Design review of a nanobody against Auracyanin-A

This site on Auracyanin-A poses a mixed chemical problem. It is built mostly of loops, where leucine, proline and valine offer nonpolar surface, while glutamates and backbone groups need hydrogen-bond partners if a binder displaces their water.

Target sequence: CGGGGSSGGSTGGGSGSGPVTIEIGSKGEELAFDKTELTVSAGQTVTIRFKNNSAVQQHNWILVKGGEAEAANIANAGLSAGPAANYLPADKSNIIAESPLANGNETVEVTFTAPAAGTYLYICTVPGHYPLMQGKLVVN

Starting nanobody: QLQLVESGGGLVQAGGSMRLSCAASGSVYNNLAGWHRQAPGKQRELVAAIFGGETFYDDSVKGRFTISRDNTKNTVYLQMNSLKVEDTAVYYCARLDFDERRKLYWGQGTQVTVSS

Computed backbone of the complex, before any changes:
Amino acid sequence: CGGGGSSGGSTGGGSGSGPVTIEIGSKGEELAFDKTELTVSAGQTVTIRFKNNSAVQQHNWILVKGGEAEAANIANAGLSAGPAANYLPADKSNIIAESPLANGNETVEVTFTAPAAGTYLYICTVPGHYPLMQGKLVVN
Amino acid sequence: QLQLVESGGGLVQAGGSMRLSCAASGSVYNNLAGWHRQAPGKQRELVAAIFGGETFYDDSVKGRFTISRDNTKNTVYLQMNSLKVEDTAVYYCARLDFDERRKLYWGQGTQVTVSS
Repeated sequence: CGGGGSSGGSTGGGSGSGPVTIEIGSKGEELAFDKTELTVSAGQTVTIRFKNNSAVQQHNWILVKGGEAEAANIANAGLSAGPAANYLPADKSNIIAESPLANGNETVEVTFTAPAAGTYLYICTVPGHYPLMQGKLVVN
Repeated sequence: QLQLVESGGGLVQAGGSMRLSCAASGSVYNNLAGWHRQAPGKQRELVAAIFGGETFYDDSVKGRFTISRDNTKNTVYLQMNSLKVEDTAVYYCARLDFDERRKLYWGQGTQVTVSS
């Protein structure tokens, strides 16, 4: 009955998943994320590490509460907000998570609690990017 | 494949006007076009864009600059009125390639210098 080692980690036998860090970036200079589907568990603490792999473009990673209609509304409302407001409206009611605006070659992070099970959109709201630059967060 | 040539820059006095042009050689995707600018030591920033039926203008240029497009000439314009010294920058045109609808192409830039 004795002995212990010091080792990192927090794995254990629980019913929930522990925190996760997920890396995702822009796809070079394309208006695209380099991953178009991410999977997490409901209630999980999720950190997105978003790497902007463009040297000159700005990008963000915005998780939307709702579907394509809500995503379009957020992106359109963000047009008048400008870069100082991360190209997002002041009304955050349909935004689950928002990364900071990443300048060229920057890595930015956002941490959030995964919502209820379902499929959610993540988008870039920099003007003109949304129709092409999106993906799905699948929550199990 | 897609090449963009900006023109129309130069020296202008504050309060003056200038029109930039961006002629594309090759096929461009739909109506996405943008003008960016970069002052020395600063990040390139979006100034104006057309996409779909929408336009965007940065607050610093709203009401003074107008982006427009002539599809018959495959050309995008930036009309700049009431110019200020802080508008001094290299201006870059950005367009999407029709075949690679996600890839953004840039021109080589045109210098705009506004003197007081």

All structures and effects on binding described here come from computation, and none has been measured. Numbering is sequential along each chain, with no antibody scheme applied. Target residues are labelled as such, and all others belong to the binder.

At the start, Phe51 and Phe56 of CDR2 lie against target Leu79 and Pro127. In CDR3, Leu96 and Arg102 meet target Leu31, and Leu104 meets target Gln57. From the framework, Leu46 rests on target Pro127, and Arg44 and Trp106 on target Val56. Each variant is made from the template, meaning the best design so far, and compared with it.

1. Predicted binding affinity following Leu104Tyr turns out far lower. This CDR3 leucine rests on target Gln57, whereas the tyrosine variant cannot be placed reliably on the target. The larger, rigid ring may not fit, but there are no dependable contacts to confirm that.

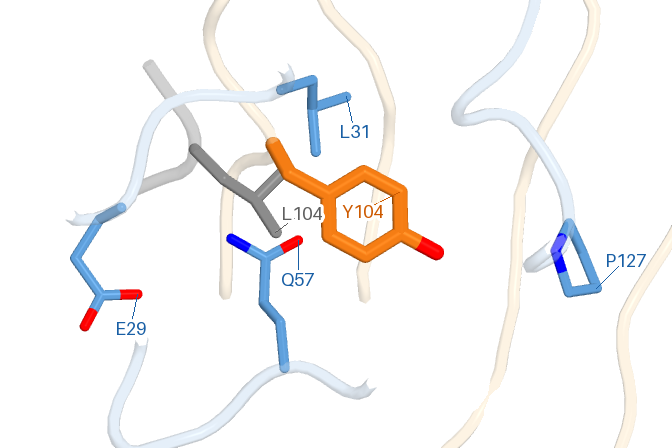
Leu104Tyr, with the old side chain in gray, the new one in orange, and target Glu29, Leu31, Gln57 and Pro127 in blue. Each close-up shows one of several predicted models, with close polar atoms joined by dashes; the text follows the consensus of the predictions, so the two can differ.

2. The binder bearing Phe56Trp is predicted to engage the target less tightly than the template does. The indole in CDR2 still meets target Tyr87 and Pro127, but trades packing against target Leu79 for a hydrogen bond to its backbone. Although some contacts appear elsewhere, Arg102 loses its packing with target Leu132 and Leu104 with target Gln57, suggesting that the bulkier ring shifts the binder.

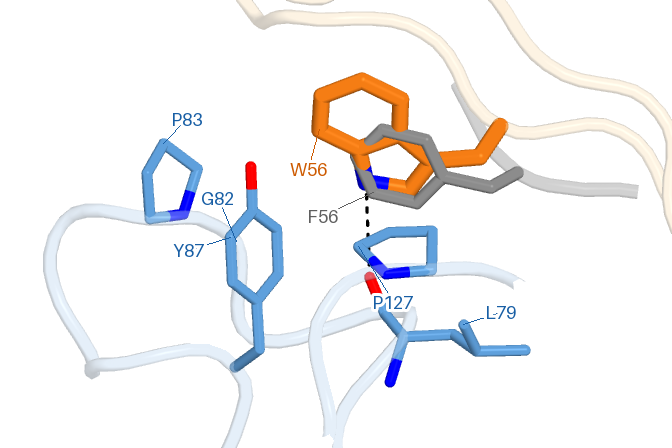
Phe56Trp beside target Leu79, Tyr87 and Pro127.

3. In the Asp99Glu and Glu100Asn variant, modelled recognition of the target is improved over the template. Neither original CDR3 residue makes a lasting contact, nor does Glu99, but Asn100 hydrogen-bonds to target Glu30. Replacing a negative charge near that glutamate with a neutral donor plausibly helps, though neither mutation is tested alone. Both enter the template.

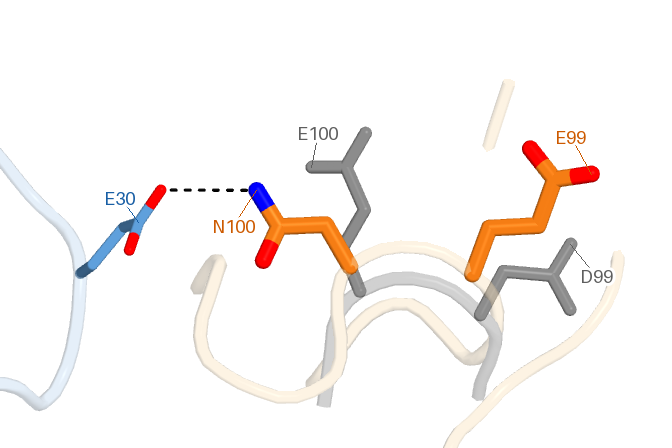
Asp99Glu and Glu100Asn with target Glu30.

4. All told, the Asn31Leu and Phe51Ser variant is expected to bind the target far more weakly. Phe51 covers target Leu79, Pro127 and Gly128, while serine only grazes the leucine and glycine. In CDR1, position 31 gives up a faint contact with target Leu132, and the bond from Asn100 to target Glu30 also disappears. Loss of the nonpolar ring is the likelier cause, but the two effects are not separated.

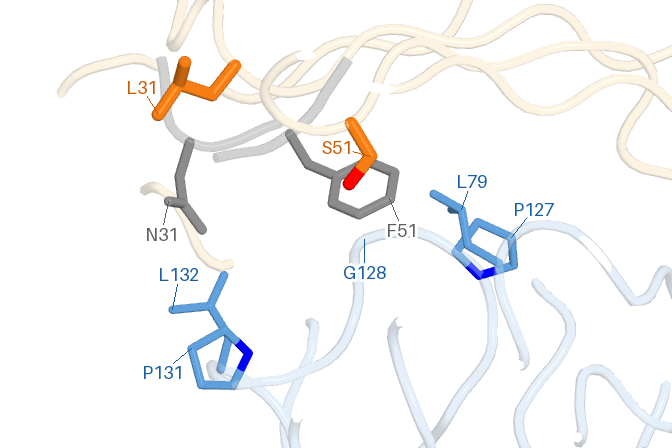
Asn31Leu and Phe51Ser with target Leu79, Pro127, Gly128 and Leu132.

5. Computed affinity following Asn31Tyr and Leu32Tyr turns out far higher. Both original CDR1 residues only skim the target. Tyr31 now lies against target Gly128, Pro131 and Leu132 and hydrogen-bonds to the backbone of target Gly128 and Tyr130, while Tyr32 settles on target Gly128. Glycine leaves the backbone accessible to flat rings, which may explain why the pair suits this loop. Both tyrosines are carried forward.

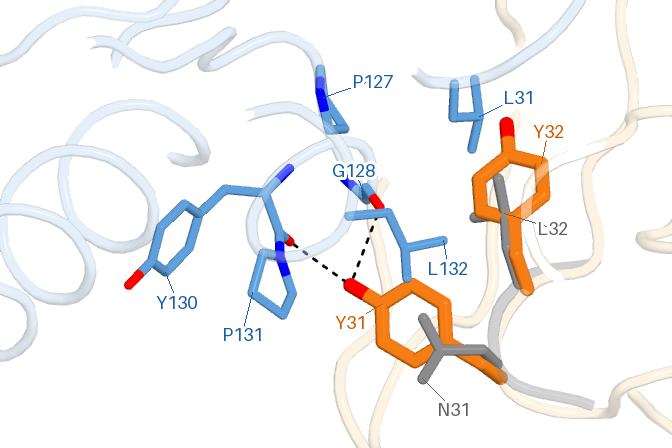
Asn31Tyr and Leu32Tyr with target Gly128, Tyr130, Pro131 and Leu132.

6. The binder bearing Phe56Ile is predicted to engage the target about as tightly as the template does. Isoleucine contacts target Leu79 in place of target Tyr87 and Pro127. Tyr31 loses part of its hold, while Gln43, Lys103 and Leu104 pick up contacts, so the changes may offset one another. A ring appears dispensable here, but the template keeps Phe56.

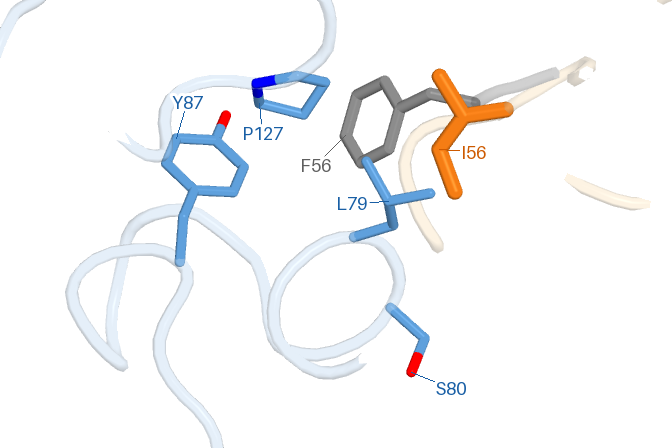
Phe56Ile beside target Leu79, Ser80, Tyr87 and Pro127.

7. In the Tyr32Phe variant, predicted recognition of the target is roughly equal to that of the template. Either ring rests on target Gly128, which suggests that the hydroxyl contributes little at this CDR1 position. Tyr32 stays.

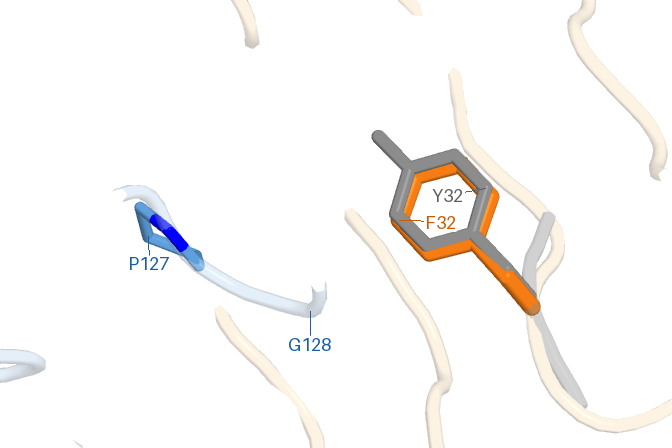
Tyr32Phe beside target Pro127 and Gly128.

8. The Phe56Tyr and Lys103Arg variant, as modelled, probably binds the target more weakly. Tyr56 retains target Tyr87 and Pro127 and adds target Leu79, while either basic residue at CDR3 position 103 only brushes target Glu30. These contacts do not explain a decline, and the pair is not kept.

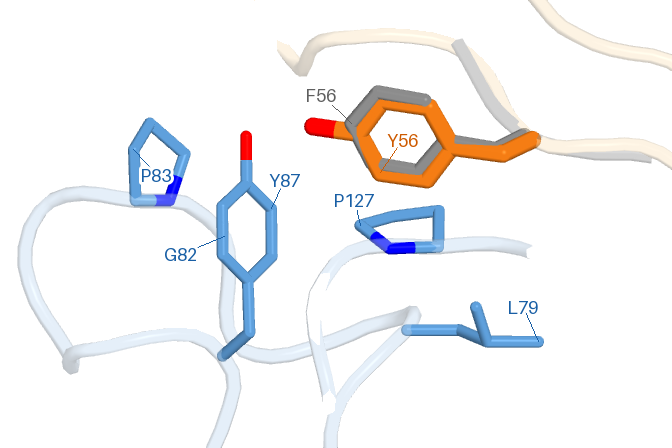
Phe56Tyr with target Leu79, Tyr87 and Pro127.

9. Predicted affinity following Phe56Tyr alone turns out essentially unchanged. The ring again adds target Leu79 to its contacts, and Leu104 regains target Gln57 as Tyr31 loses target Pro131. The probable decline in the previous variant may therefore come from Lys103Arg or from the combination. Phe56 remains.

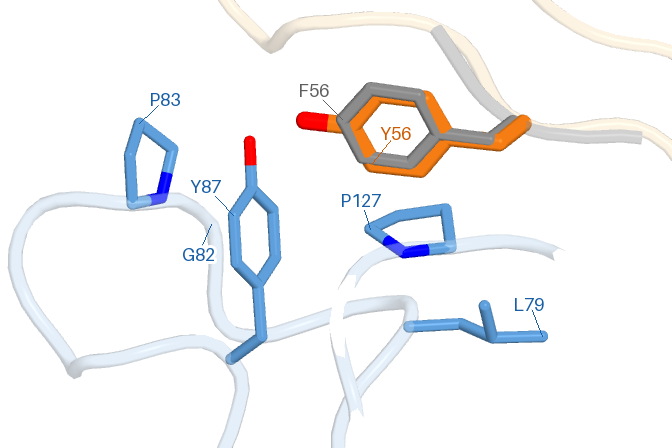
Phe56Tyr among target Leu79, Gly82, Pro83, Tyr87 and Pro127.

10. The binder bearing Phe56Met and Arg102Met is expected to engage the target less tightly than the template does. Met56 keeps target Pro127 but loses target Tyr87. In CDR3, Met102 preserves the backbone-to-backbone hydrogen bond with target Leu31 and lies against target Glu30, Ala32 and Leu132, but lacks arginine's bond to the backbone of target Leu132. Tyr31 and Trp106 also lose some packing. The cost cannot be assigned to either mutation alone.

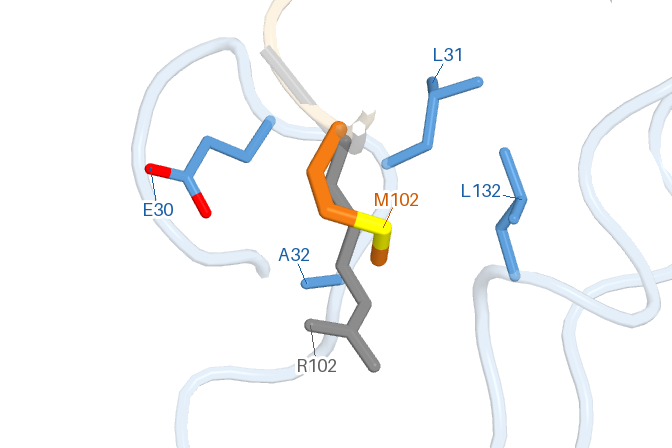
Arg102Met beside target Glu30, Leu31, Ala32 and Leu132.

11. In the Asn100Lys variant, computed recognition of the target about equals that of the template. The hydrogen bond to target Glu30 goes, and lysine forms no lasting contact despite its complementary charge. That bond thus seems inessential, and the gain in variant 3 may owe more to removing an acid. Asn100 is retained.

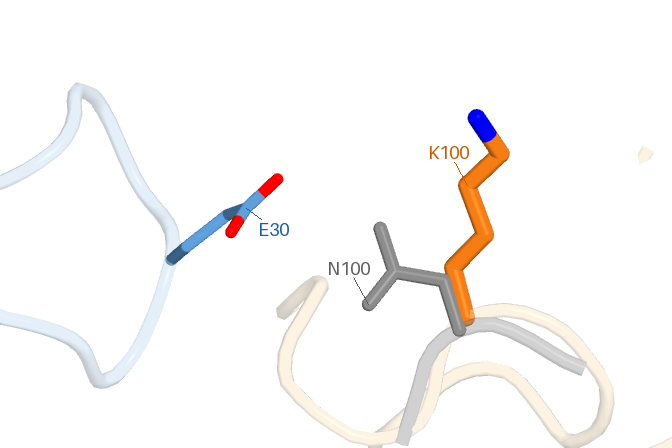
Asn100Lys with target Glu30.

12. All told, the Phe51Arg variant is predicted to bind the target far more weakly. Phenylalanine sits on target Leu79, Pro127 and Gly128, and with arginine no trustworthy arrangement of the complex emerges. This patch offers no opposite charge to balance a buried guanidinium. Together with the serine-containing variant, the result suggests a need for a substantial nonpolar side chain.

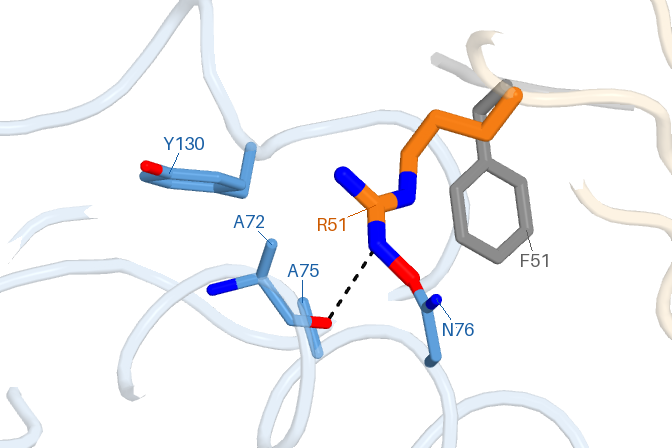
Phe51Arg, with the old binder laid onto the new pose, near target Ala72, Ala75, Asn76 and Tyr130.

13. Modelled affinity following Arg102Val and Leu104Gln turns out about the same. Val102 loses the bond to target Leu132, but contacts target Glu30 and Leu31 and keeps the main-chain bond to the latter, which needs no particular side chain. Where Leu104 only grazes target Glu29 and Gln57, Gln104 leans on target Leu31 and hydrogen-bonds to target Gln57. One mutation could be compensating for the other, and neither is adopted.

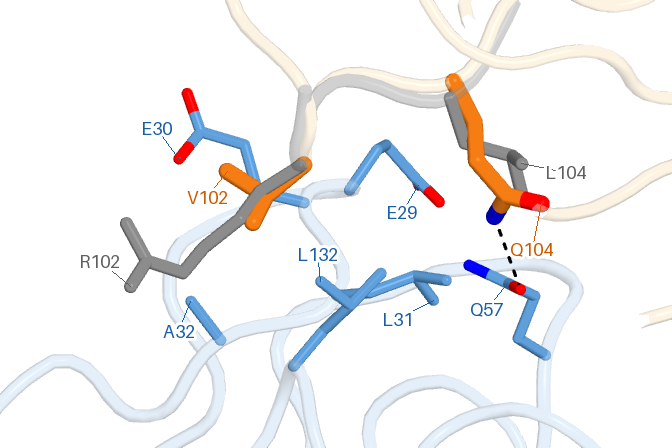
Arg102Val and Leu104Gln with target Glu30, Leu31, Gln57 and Leu132.

14. The binder bearing Phe56Ala and Arg102Phe is predicted to engage the target slightly less tightly than the template does. Ala56 touches target Leu79 and Pro127 but loses target Tyr87. Phe102 keeps the main-chain bond with target Leu31 and rests against target Glu30 and Leu132, without arginine's hydrogen bond to the latter. So small a cost for such large changes suggests that both positions are fairly tolerant.

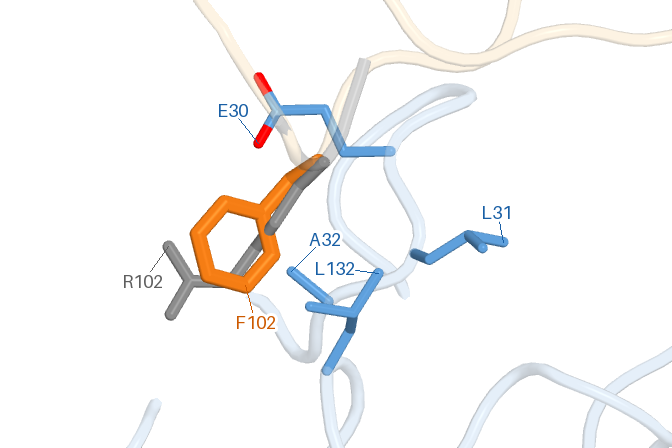
Arg102Phe beside target Glu30, Leu31, Ala32 and Leu132.

15. In the Tyr31Phe and Lys103Arg variant, predicted recognition of the target is on a par with the template. Phe31 still covers target Pro131 and Leu132, but loses contact with target Gly128 and the backbone bond to target Tyr130. Position 103 stays at the fringe of target Glu30. The ring at 31 seems to matter more than its hydroxyl, although the second mutation limits that inference. The template is unchanged.

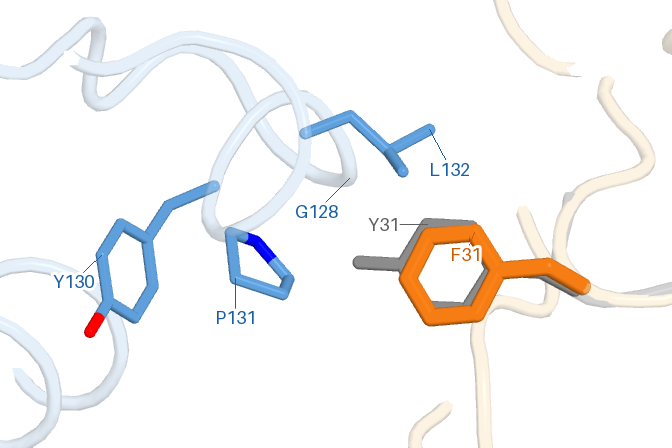
Tyr31Phe beside target Gly128, Tyr130, Pro131 and Leu132.

16. The Asp97Gly variant is computed to bind the target slightly more strongly. Neither residue at this CDR3 position holds a contact with the target, so the effect is presumably indirect. Leu104 gains a main-chain hydrogen bond with target Glu29 and packing against target Gln57, while Tyr31 lets go of target Gly128 and Pro131. Glycine may let the loop settle differently, or removing a negative charge may help against a site bearing glutamates. The mutation is kept.

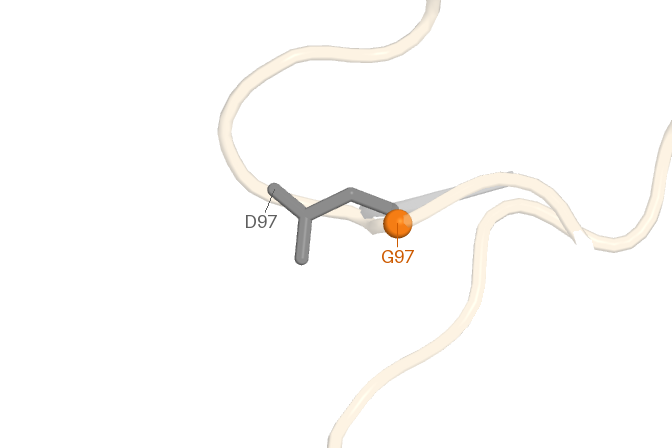
Asp97Gly, with no target residue close enough to be drawn.

The best design overall is variant 16, which carries Asn31Tyr, Leu32Tyr, Asp97Gly, Asp99Glu and Glu100Asn. It is predicted to bind far more strongly than the starting nanobody, and its interface is modelled with confidence.

Final sequence: QLQLVESGGGLVQAGGSMRLSCAASGSVYNYYAGWHRQAPGKQRELVAAIFGGETFYDDSVKGRFTISRDNTKNTVYLQMNSLKVEDTAVYYCARLGFENRRKLYWGQGTQVTVSS

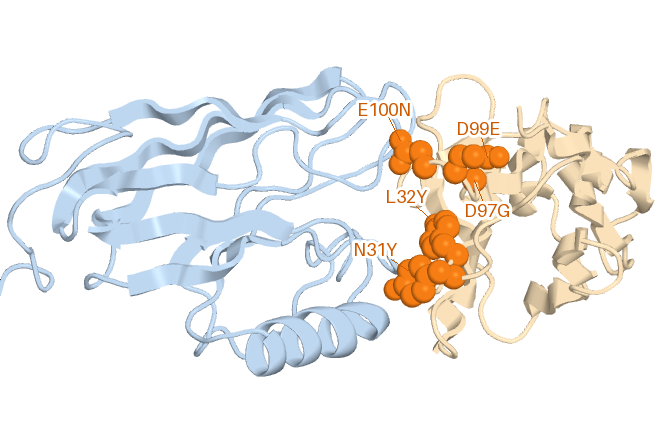
The whole final complex, with the target in pale blue, the binder in pale orange and the side chains that differ from the start as orange spheres.

Above all, the predictions favor aromatic cover for the target loop from Pro127 to Leu132. Phe51 spans target Leu79, Pro127 and Gly128, and rings introduced together at 31 and 32 bring the largest predicted gain, with either hydroxyl apparently optional. Position 56 accepts phenylalanine, tyrosine or isoleucine. Arg44, Leu46, Leu96 and Trp106 supply further packing, but substitutions there are untested.

In CDR3, the predictions favor main-chain hydrogen bonds from 102 to target Leu31 and from 104 to target Glu29, along with glycine at 97 and a non-acidic residue at 100. Arginine at 102 with leucine at 104 serves about as well as valine with glutamine. They disfavor arginine at 51, tyrosine at 104 and tryptophan at 56. On the evidence of paired mutations only, they also weigh against serine at 51 and methionine at both 56 and 102.